Substitutions in an antibody Fv directed at KmtR

The target is the HTH-type transcriptional regulator KmtR: MYARDNESGANPVQEQPTGEQVETAVAAFRLLSDGTRLRLMWLLSSAEYDVGSLAESLQVARPSVSQHLAKLRYAGLVRTRRDGRRVLYRARDSHVRSLIKEALFHADHEISGQPRHD

The starting Fv, numbered sequentially along each chain, is: VH: QVQLQQSGPRLVRPSQTLSLTCAISGDELNKDGSQSSWIRQSPSRGLEWLGRTFFLDEWVNDYAVSVKSRITVNPDTSRNQFTLQLNSVTPEDTALYYCARARPERSKGKQFTFEYWGQGTLVTVSS VL: QSALTQPASVSGSPGQSITISCTGTSSDVGRFHFLNWYQQHPDKAPKVLLYEARKRPSGVSSRFSGSKSGNTASLTISGLQAEDQADYHCSSLSVTMETVFGGGTKLTVL

Folding the sequences together gives this model.
Amino acid sequence: MYARDNESGANPVQEQPTGEQVETAVAAFRLLSDGTRLRLMWLLSSAEYDVGSLAESLQVARPSVSQHLAKLRYAGLVRTRRDGRRVLYRARDSHVRSLIKEALFHADHEISGQPRHD
Amino acid sequence: QVQLQQSGPRLVRPSQTLSLTCAISGDELNKDGSQSSWIRQSPSRGLEWLGRTFFLDEWVNDYAVSVKSRITVNPDTSRNQFTLQLNSVTPEDTALYYCARARPERSKGKQFTFEYWGQGTLVTVSS
Amino acid sequence: QSALTQPASVSGSPGQSITISCTGTSSDVGRFHFLNWYQQHPDKAPKVLLYEARKRPSGVSSRFSGSKSGNTASLTISGLQAEDQADYHCSSLSVTMETVFGGGTKLTVL
Repeated sequence: MYARDNESGANPVQEQPTGEQVETAVAAFRLLSDGTRLRLMWLLSSAEYDVGSLAESLQVARPSVSQHLAKLRYAGLVRTRRDGRRVLYRARDSHVRSLIKEALFHADHEISGQPRHD
Repeated sequence: QVQLQQSGPRLVRPSQTLSLTCAISGDELNKDGSQSSWIRQSPSRGLEWLGRTFFLDEWVNDYAVSVKSRITVNPDTSRNQFTLQLNSVTPEDTALYYCARARPERSKGKQFTFEYWGQGTLVTVSS
Repeated sequence: QSALTQPASVSGSPGQSITISCTGTSSDVGRFHFLNWYQQHPDKAPKVLLYEARKRPSGVSSRFSGSKSGNTASLTISGLQAEDQADYHCSSLSVTMETVFGGGTKLTVL
């Protein structure tokens, strides 16, 4: 609650997201609007994988998985590390993981009809 | 080689905080792809996963919905251990408590396969 | 109640094969990537028998095998032995990334 004991500058104006913040978030949601990429992000938010393991888990051809991963990596939703000759993928950070988790939590509640406060 | 040694009180009064510690030897708490969990077991509910901590650019926690409002799992890299704090306990929290770790072997994807378990601590909540 | 359903008990005689089921409420059990089986003897911590529904860690007998069909994973113990008498638990990962255990199955060797 704002205090009204001095000039209009006593309380800071609440900031809106910047245009760059909005455009970056929109790009991420655009990538996540694909069913295969959403499933990839769920796996990568849960564990580390190489391309072969992801392809096997999703029952999707390896070239298709590689194309999806390239898009996700370029957009900063996944990151990589080397393990010998293999490249392991994972969700970039805890914020990306939380985004995926909350989206699926919401979807699960809408389908089941359960209360939302869980 | 990897061993988990539990410690903490075995009797806790209702409304107090249950605190347990799991010390890790033969492995590092913050190993990439690993995660550390607390799991409890009672005759009426069987095995019940409570929560985990793991490192993904920062320490991340997941908690079971049933205890989410009362639980904290804290990593301590300097002591190579992790703790359970469960607030506001009731007799329903009486159980055998285990710490457990999933440690993937060279990116095999075993991040949720509990290969290492502590010895277990039977915690009784009563007056 | 768990989202993974196991029979409460199963029994068999030495030398027989028995099967324990683990049924999920979602089709993700059919992918089985996070589906584990644990064996637990009295007063002992659980021990991993299988991961990814069918893969055996080093040191686990080939008498333990896994299979999958639809939303059900199955653990089969062949050549049943007295020391197989134990509790058996399946576990998986929910869509909200929580670990879920089945209710457990008590195996009695007659």

All structures and binding effects described here are predicted by computation, and none has been measured.

The first candidate changes light-chain arginine 31 to leucine, histidine 33 to asparagine and methionine 97 to phenylalanine. Arg31 has no steady contact, His33 hydrogen-bonds to target Tyr49 and Ser57, and Met97 rests against target Ser45 and Lys101. When introduced together, the substitutions improve predicted binding, and this becomes the current lead. Light-chain Phe97 keeps the methionine's partners and adds target Trp42 and Arg97. Light-chain Asn33 bonds to the backbone of target Ser57, while Leu31 stays free. The broad aromatic ring may fill its site better, though its share of the gain is not isolated.

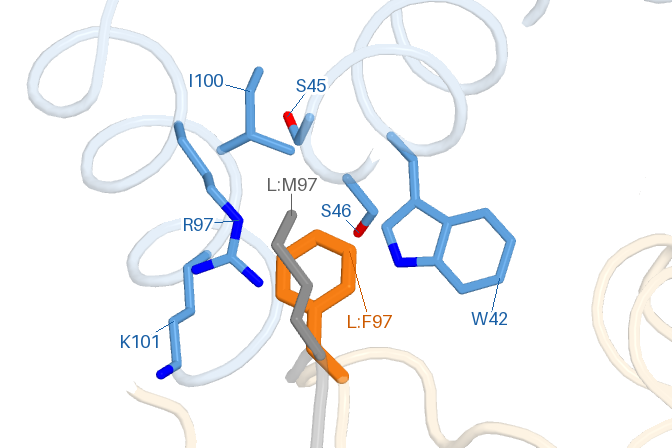
Light-chain methionine 97 to phenylalanine, with the old side chain gray, the new one orange, and target residues including Trp42, Ser45, Arg97 and Lys101 blue. Each close-up shows one of several predicted models, with close polar atoms joined by dashes; the description keeps to bonds found in a majority of the models.

The second candidate changes light-chain phenylalanine 34 to tryptophan and threonine 96 to arginine. Phe34 lies against target Trp42 and Leu43, and Thr96 against target Phe105. Binding-wise, the variant is predicted to be impaired, so the lead stands. Both positions keep their partners, while light-chain Trp34 adds target Tyr49 and Arg96 forms a salt bridge with target Asp108. These added contacts do not explain the loss.

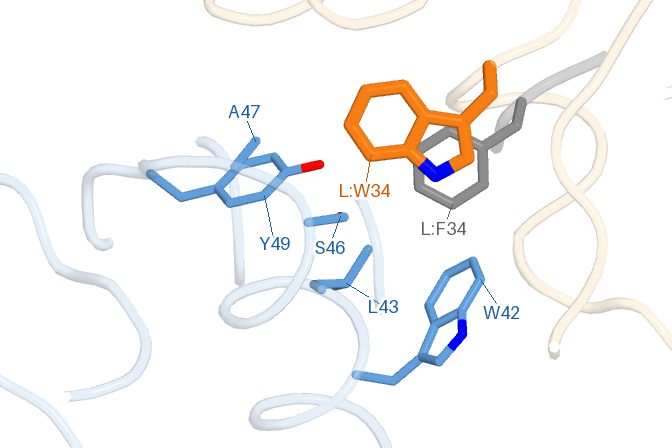
Light-chain phenylalanine 34 to tryptophan, beside target Trp42, Leu43 and Tyr49.

The third candidate changes heavy-chain phenylalanine 54 to glutamate and serine 107 to tryptophan. Phe54 leans on target Arg97, while Ser107 has no steady partner. The predicted interface is far worse than that of the current lead, and both substitutions are dropped. No reliable bound arrangement emerges, so removing an aromatic contact and crowding CDR-H3 are only possible causes.

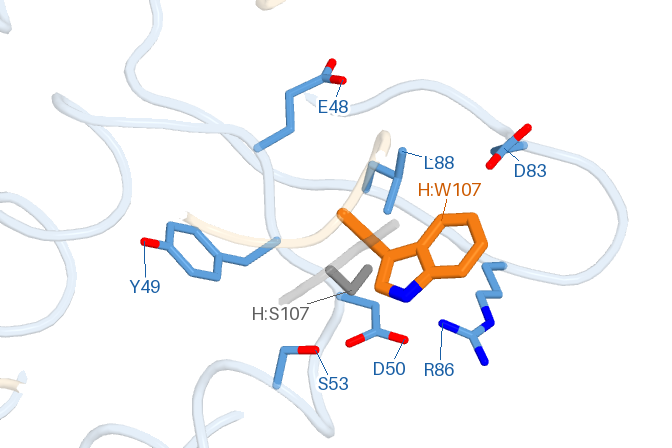
Heavy-chain serine 107 to tryptophan, with target Tyr49, Asp50, Arg86 and Leu88.

The fourth candidate changes heavy-chain arginine 106 to serine and phenylalanine 112 to histidine, both in CDR-H3. Arg106 pairs with target Asp83 but sits near the positive target Arg86, and Phe112 contacts target Ser46. In this binder, the pair improves predicted binding and is carried forward. Heavy-chain Ser106 only grazes target Arg86, and His112 hydrogen-bonds to the backbone of target Ser46. Less repulsion and a new polar contact may together outweigh the lost salt bridge.

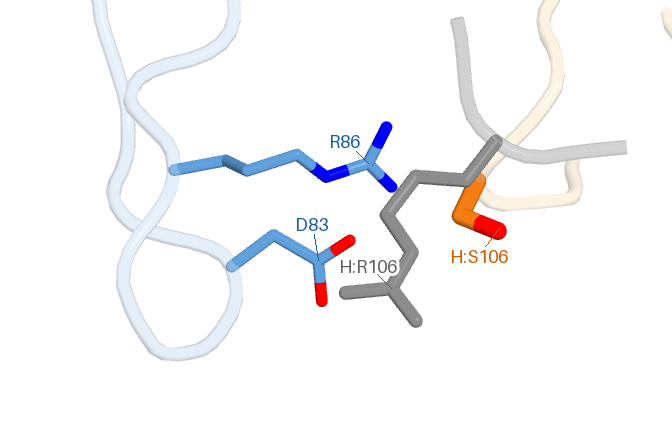
Heavy-chain arginine 106 to serine, near target Asp83 and Arg86.

The fifth candidate changes heavy-chain valine 60 to aspartate and asparagine 61 to glutamine, plus light-chain phenylalanine 34 to tryptophan. Val60 brushes target Ser94 and Arg97, Asn61 brushes target Lys101, and Phe34 contacts target Trp42, Ser46, Ala47 and Tyr49. The variant's modelled binding is impaired, and it is set aside. The heavy-chain contacts stay marginal, while light-chain Trp34 loses target Ala47. Both candidates with this tryptophan fare worse, hinting that the smaller ring fits better, although neither tests it alone.

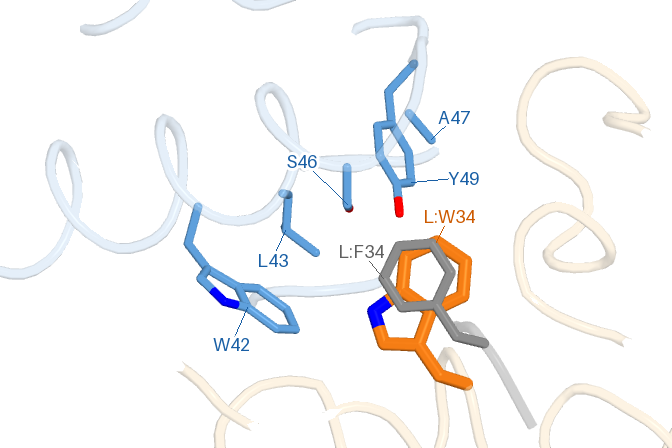
Light-chain phenylalanine 34 to tryptophan, with target Trp42, Ser46, Ala47 and Tyr49.

The sixth candidate changes heavy-chain phenylalanine 54 to tryptophan, plus light-chain asparagine 33 to threonine and leucine 93 to tyrosine. Phe54 touches target Arg97, Asn33 now hydrogen-bonds to target Tyr49 and Ser57, and Leu93 touches target Trp42. The computed interface is better than that of the current lead, which this candidate replaces. Heavy-chain Trp54 covers target Ser45, Ser46 and Ala47. Light-chain Tyr93 retains target Trp42 and hydrogen-bonds to target Ser46, while Thr33 rests on target Ser57. The small target side chains around Ser46 plausibly let large rings approach while offering hydrogen-bond partners.

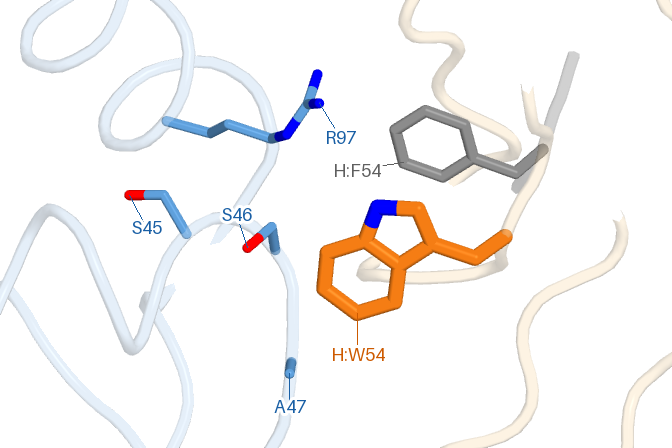
Heavy-chain phenylalanine 54 to tryptophan, with target Ser45, Ser46, Ala47 and Arg97.

The seventh candidate changes heavy-chain phenylalanine 55 to tryptophan and light-chain serine 94 to proline. The old residues make backbone hydrogen bonds to target Arg90 and Trp42, respectively. Introducing the pair greatly impairs predicted binding, so neither is kept. Both bonds disappear, as does the one between heavy-chain Gln35 and target Ser46. Proline restricts the backbone and lacks an amide hydrogen, while tryptophan adds bulk, so either might displace its loop.

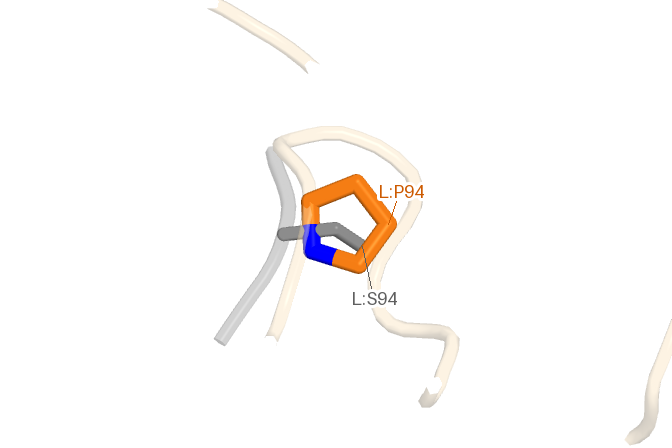
Light-chain serine 94 to proline, with no target residue near enough to be drawn.

The eighth candidate changes heavy-chain histidine 112 to threonine and light-chain phenylalanine 97 to glutamine. His112 hydrogen-bonds to target Ser46, and Phe97 sits among target Trp42, Ser45, Arg97 and Lys101. In predicted binding, this variant is impaired, and the lead holds. Heavy-chain Thr112 has no steady contact, light-chain Gln97 makes only a hydrogen bond to target Ser45, and the Fv shifts. The two rings probably supply packing that these polar replacements cannot.

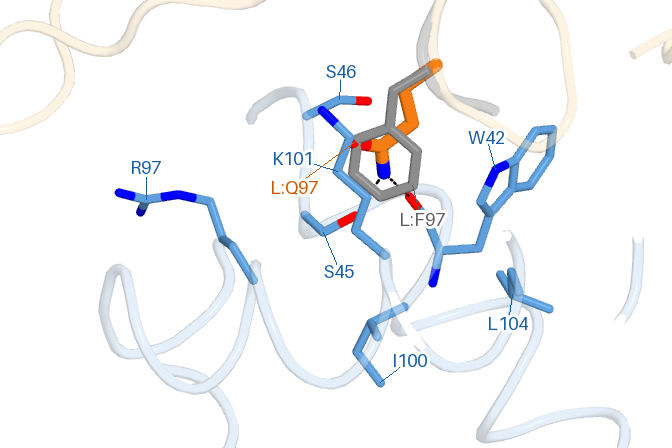
Light-chain phenylalanine 97 to glutamine, among target Trp42, Ser45, Arg97 and Lys101.

The ninth candidate changes light-chain serine 94 to arginine and threonine 96 to glutamine. Ser94 makes its backbone bond to target Trp42, and Thr96 contacts target Phe105 and Asp108. The predicted interface is about equal to that of the current lead, which is retained. Light-chain Gln96 hydrogen-bonds to target Asp108. Light-chain Arg94 only skims target Trp42, but its neighbour Val95 takes over the backbone bond, so gains and losses may cancel.

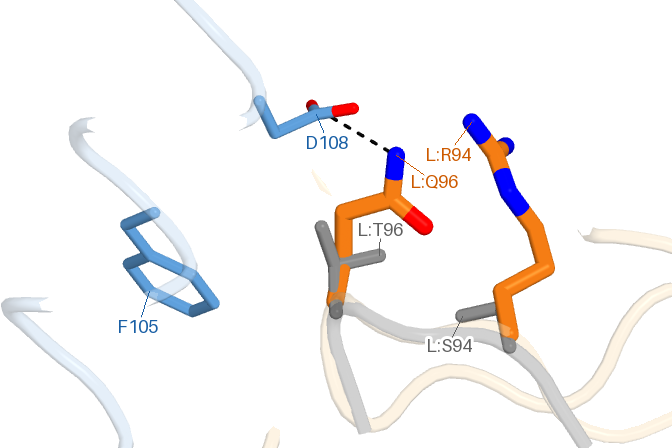
Light-chain threonine 96 to glutamine and serine 94 to arginine, with target Phe105 and Asp108.

The tenth candidate changes heavy-chain aspartate 57 to isoleucine, plus light-chain lysine 55 to aspartate and tyrosine 93 to phenylalanine. Asp57 lies against the like-charged target Asp93 and bonds to the backbone of target Ser94. Lys55 pairs with target Glu56, and Tyr93 contacts target Trp42 and Ser46. Together, the substitutions severely impair modelled binding and are discarded. Heavy-chain Ile57 moves onto target Arg79 and Arg90, light-chain Asp55 loses the salt bridge, and light-chain Phe93 keeps its packing without the hydrogen bond. Losing three polar anchors may explain why the Fv also shifts.

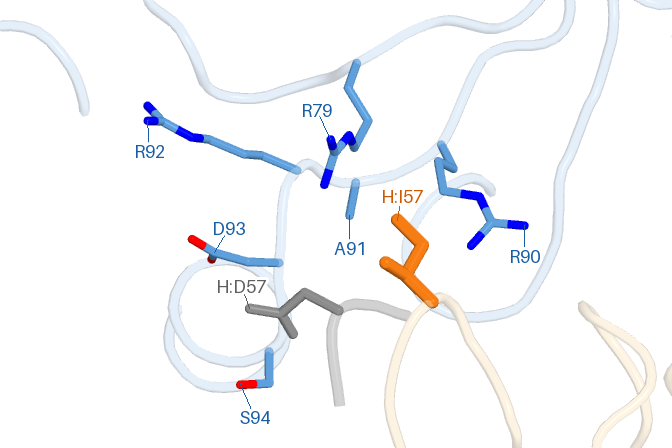
Heavy-chain aspartate 57 to isoleucine, with target Arg79, Arg90, Asp93 and Ser94.

The eleventh candidate changes heavy-chain aspartate 32 to lysine, plus light-chain lysine 55 to glutamine and serine 94 to methionine. Asp32 and Lys55 form salt bridges with target Arg81 and Glu56, respectively, and Ser94 bonds to target Trp42. Binding-wise, the variant is expected to be impaired and is not adopted. Light-chain Met94 preserves the backbone bond, but Gln55 loses contact, and heavy-chain Lys32 puts a positive charge beside target Arg81. Poorer charge matching is the likely cause.

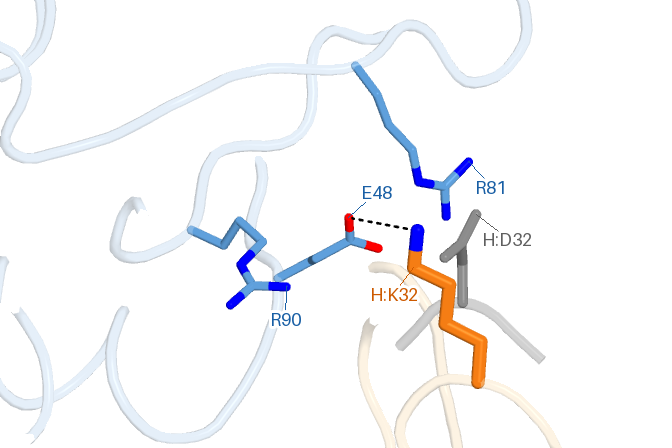
Heavy-chain aspartate 32 to lysine, near target Glu48, Arg81 and Arg90.

The twelfth candidate changes light-chain tyrosine 93 to phenylalanine, valine 95 to alanine and phenylalanine 97 to arginine, all in CDR-L3. Tyr93 bonds to target Ser46, Val95 touches target Asp108, and Phe97 contacts target Trp42, Ser45, Arg97 and Lys101. The computed interface is far worse than that of the current lead, which stays. The Fv shifts, and although light-chain Ala95 gains a backbone bond to target Trp42, Phe93 cannot hydrogen-bond to target Ser46. The new arginine retains only target Lys101, a like charge. Repulsion, reduced packing and the missing hydroxyl could all contribute.

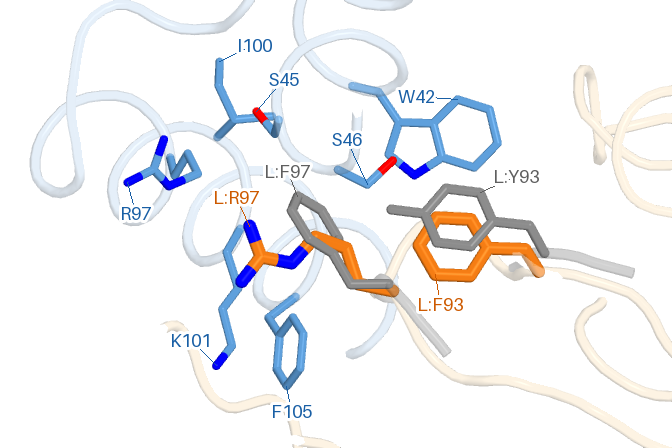
Light-chain phenylalanine 97 to arginine and tyrosine 93 to phenylalanine, with target Trp42, Ser46, Arg97 and Lys101.

The thirteenth candidate changes heavy-chain glutamate 105 to isoleucine and glutamine 111 to proline. Glu105 sits near the negative target Asp83, while Gln111 lies on target Ala47 and Tyr49 and bonds to the backbone of target Glu48. When introduced, these substitutions improve predicted binding, giving a new lead. Heavy-chain Ile105 makes a backbone bond to target Arg86, and Ser106 gains a hydrogen bond to target Arg81. Heavy-chain Pro111 keeps the packing but not the hydrogen bond. Relieved repulsion, a stiffer CDR-H3, or both may be responsible.

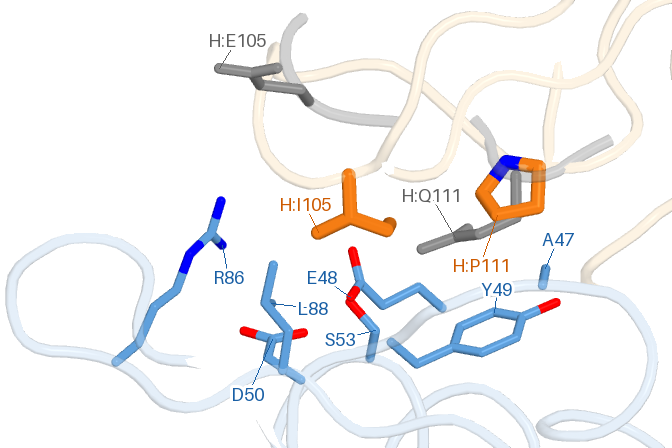
Heavy-chain glutamine 111 to proline and glutamate 105 to isoleucine, with target Ala47, Tyr49 and Arg86.

The fourteenth candidate changes heavy-chain phenylalanine 55 to aspartate and proline 111 to isoleucine. Phe55 makes a backbone bond to target Arg90, and Pro111 rests on target Ala47 and Tyr49. The variant's predicted binding is impaired, leaving the lead in place. Heavy-chain Ile111 keeps the same partners, but Asp55 loses contact and Asp32 loses its salt bridge to target Arg81. Both replacements tried at heavy-chain position 55 lack the backbone bond, suggesting that phenylalanine helps position this loop.

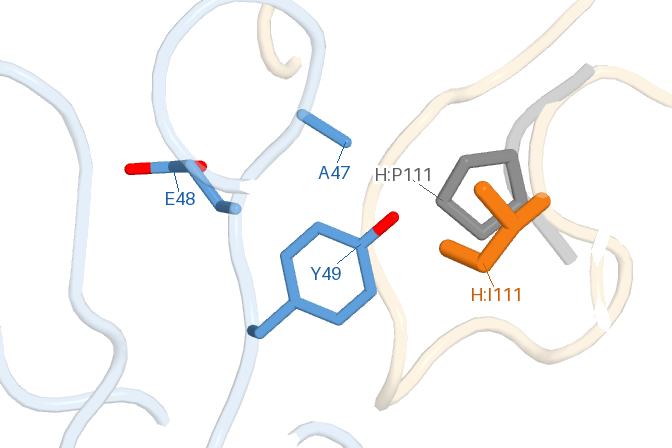
Heavy-chain proline 111 to isoleucine, beside target Ala47, Glu48 and Tyr49.

The fifteenth candidate changes heavy-chain asparagine 61 to glutamate and isoleucine 105 to leucine, plus light-chain tyrosine 93 to valine. Asn61 and Ile105 make backbone bonds to target Arg97 and Arg86, respectively, and Tyr93 engages target Trp42 and Ser46. The modelled interface is far worse than that of the current lead, and the candidate is dropped. Heavy-chain Leu105 keeps its bond and adds target Tyr49, whereas Glu61 loses its bond. Light-chain Val93 hardly reaches target Trp42. Every candidate that removes this tyrosine falls sharply, which points to its hydroxyl, though each also carries other substitutions.

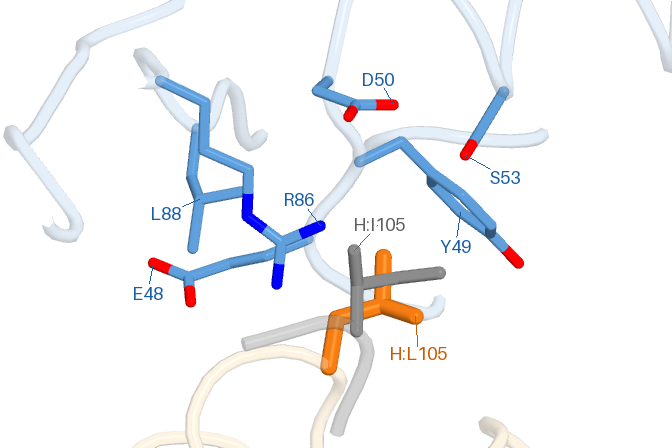
Heavy-chain isoleucine 105 to leucine, with target Tyr49, Arg86 and Leu88.

The best design is the thirteenth candidate, predicted to bind far better than the starting Fv. It carries heavy-chain Trp54, Ile105, Ser106, Pro111 and His112, with light-chain Leu31, Thr33, Tyr93 and Phe97.

Its sequence is: VH: QVQLQQSGPRLVRPSQTLSLTCAISGDELNKDGSQSSWIRQSPSRGLEWLGRTWFLDEWVNDYAVSVKSRITVNPDTSRNQFTLQLNSVTPEDTALYYCARARPISSKGKPHTFEYWGQGTLVTVSS VL: QSALTQPASVSGSPGQSITISCTGTSSDVGLFTFLNWYQQHPDKAPKVLLYEARKRPSGVSSRFSGSKSGNTASLTISGLQAEDQADYHCSSYSVTFETVFGGGTKLTVL

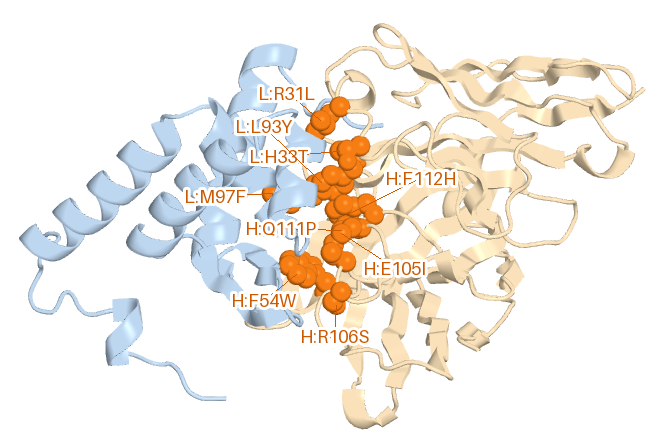
The whole final complex, with the target pale blue, the binder pale orange and side chains that differ from the start as orange spheres.

Although no substitution is tested alone, the predictions favor rings around the target stretch from Trp42 to Tyr49. These are phenylalanine at light-chain positions 34 and 97, tryptophan at heavy-chain position 54, and light-chain Tyr93 and heavy-chain His112 as hydrogen-bond partners for target Ser46. Around this core they favor matched charges: heavy-chain Asp32 with target Arg81 and Arg90, and light-chain Lys55 with target Glu56. Heavy-chain Asp62, never varied, likewise pairs with target Arg97 and Lys101. Near the mixed charges of target Asp83 and Arg86, they favor neutral residues at heavy-chain positions 105 and 106.

The predictions disfavor positive charge at heavy-chain position 32 or light-chain position 97, tryptophan at light-chain position 34, and replacing light-chain Tyr93 or heavy-chain Phe55. Proline appears to suit heavy-chain position 111, where packing survives, but not light-chain position 94, where the backbone bond to target Trp42 is lost without replacement.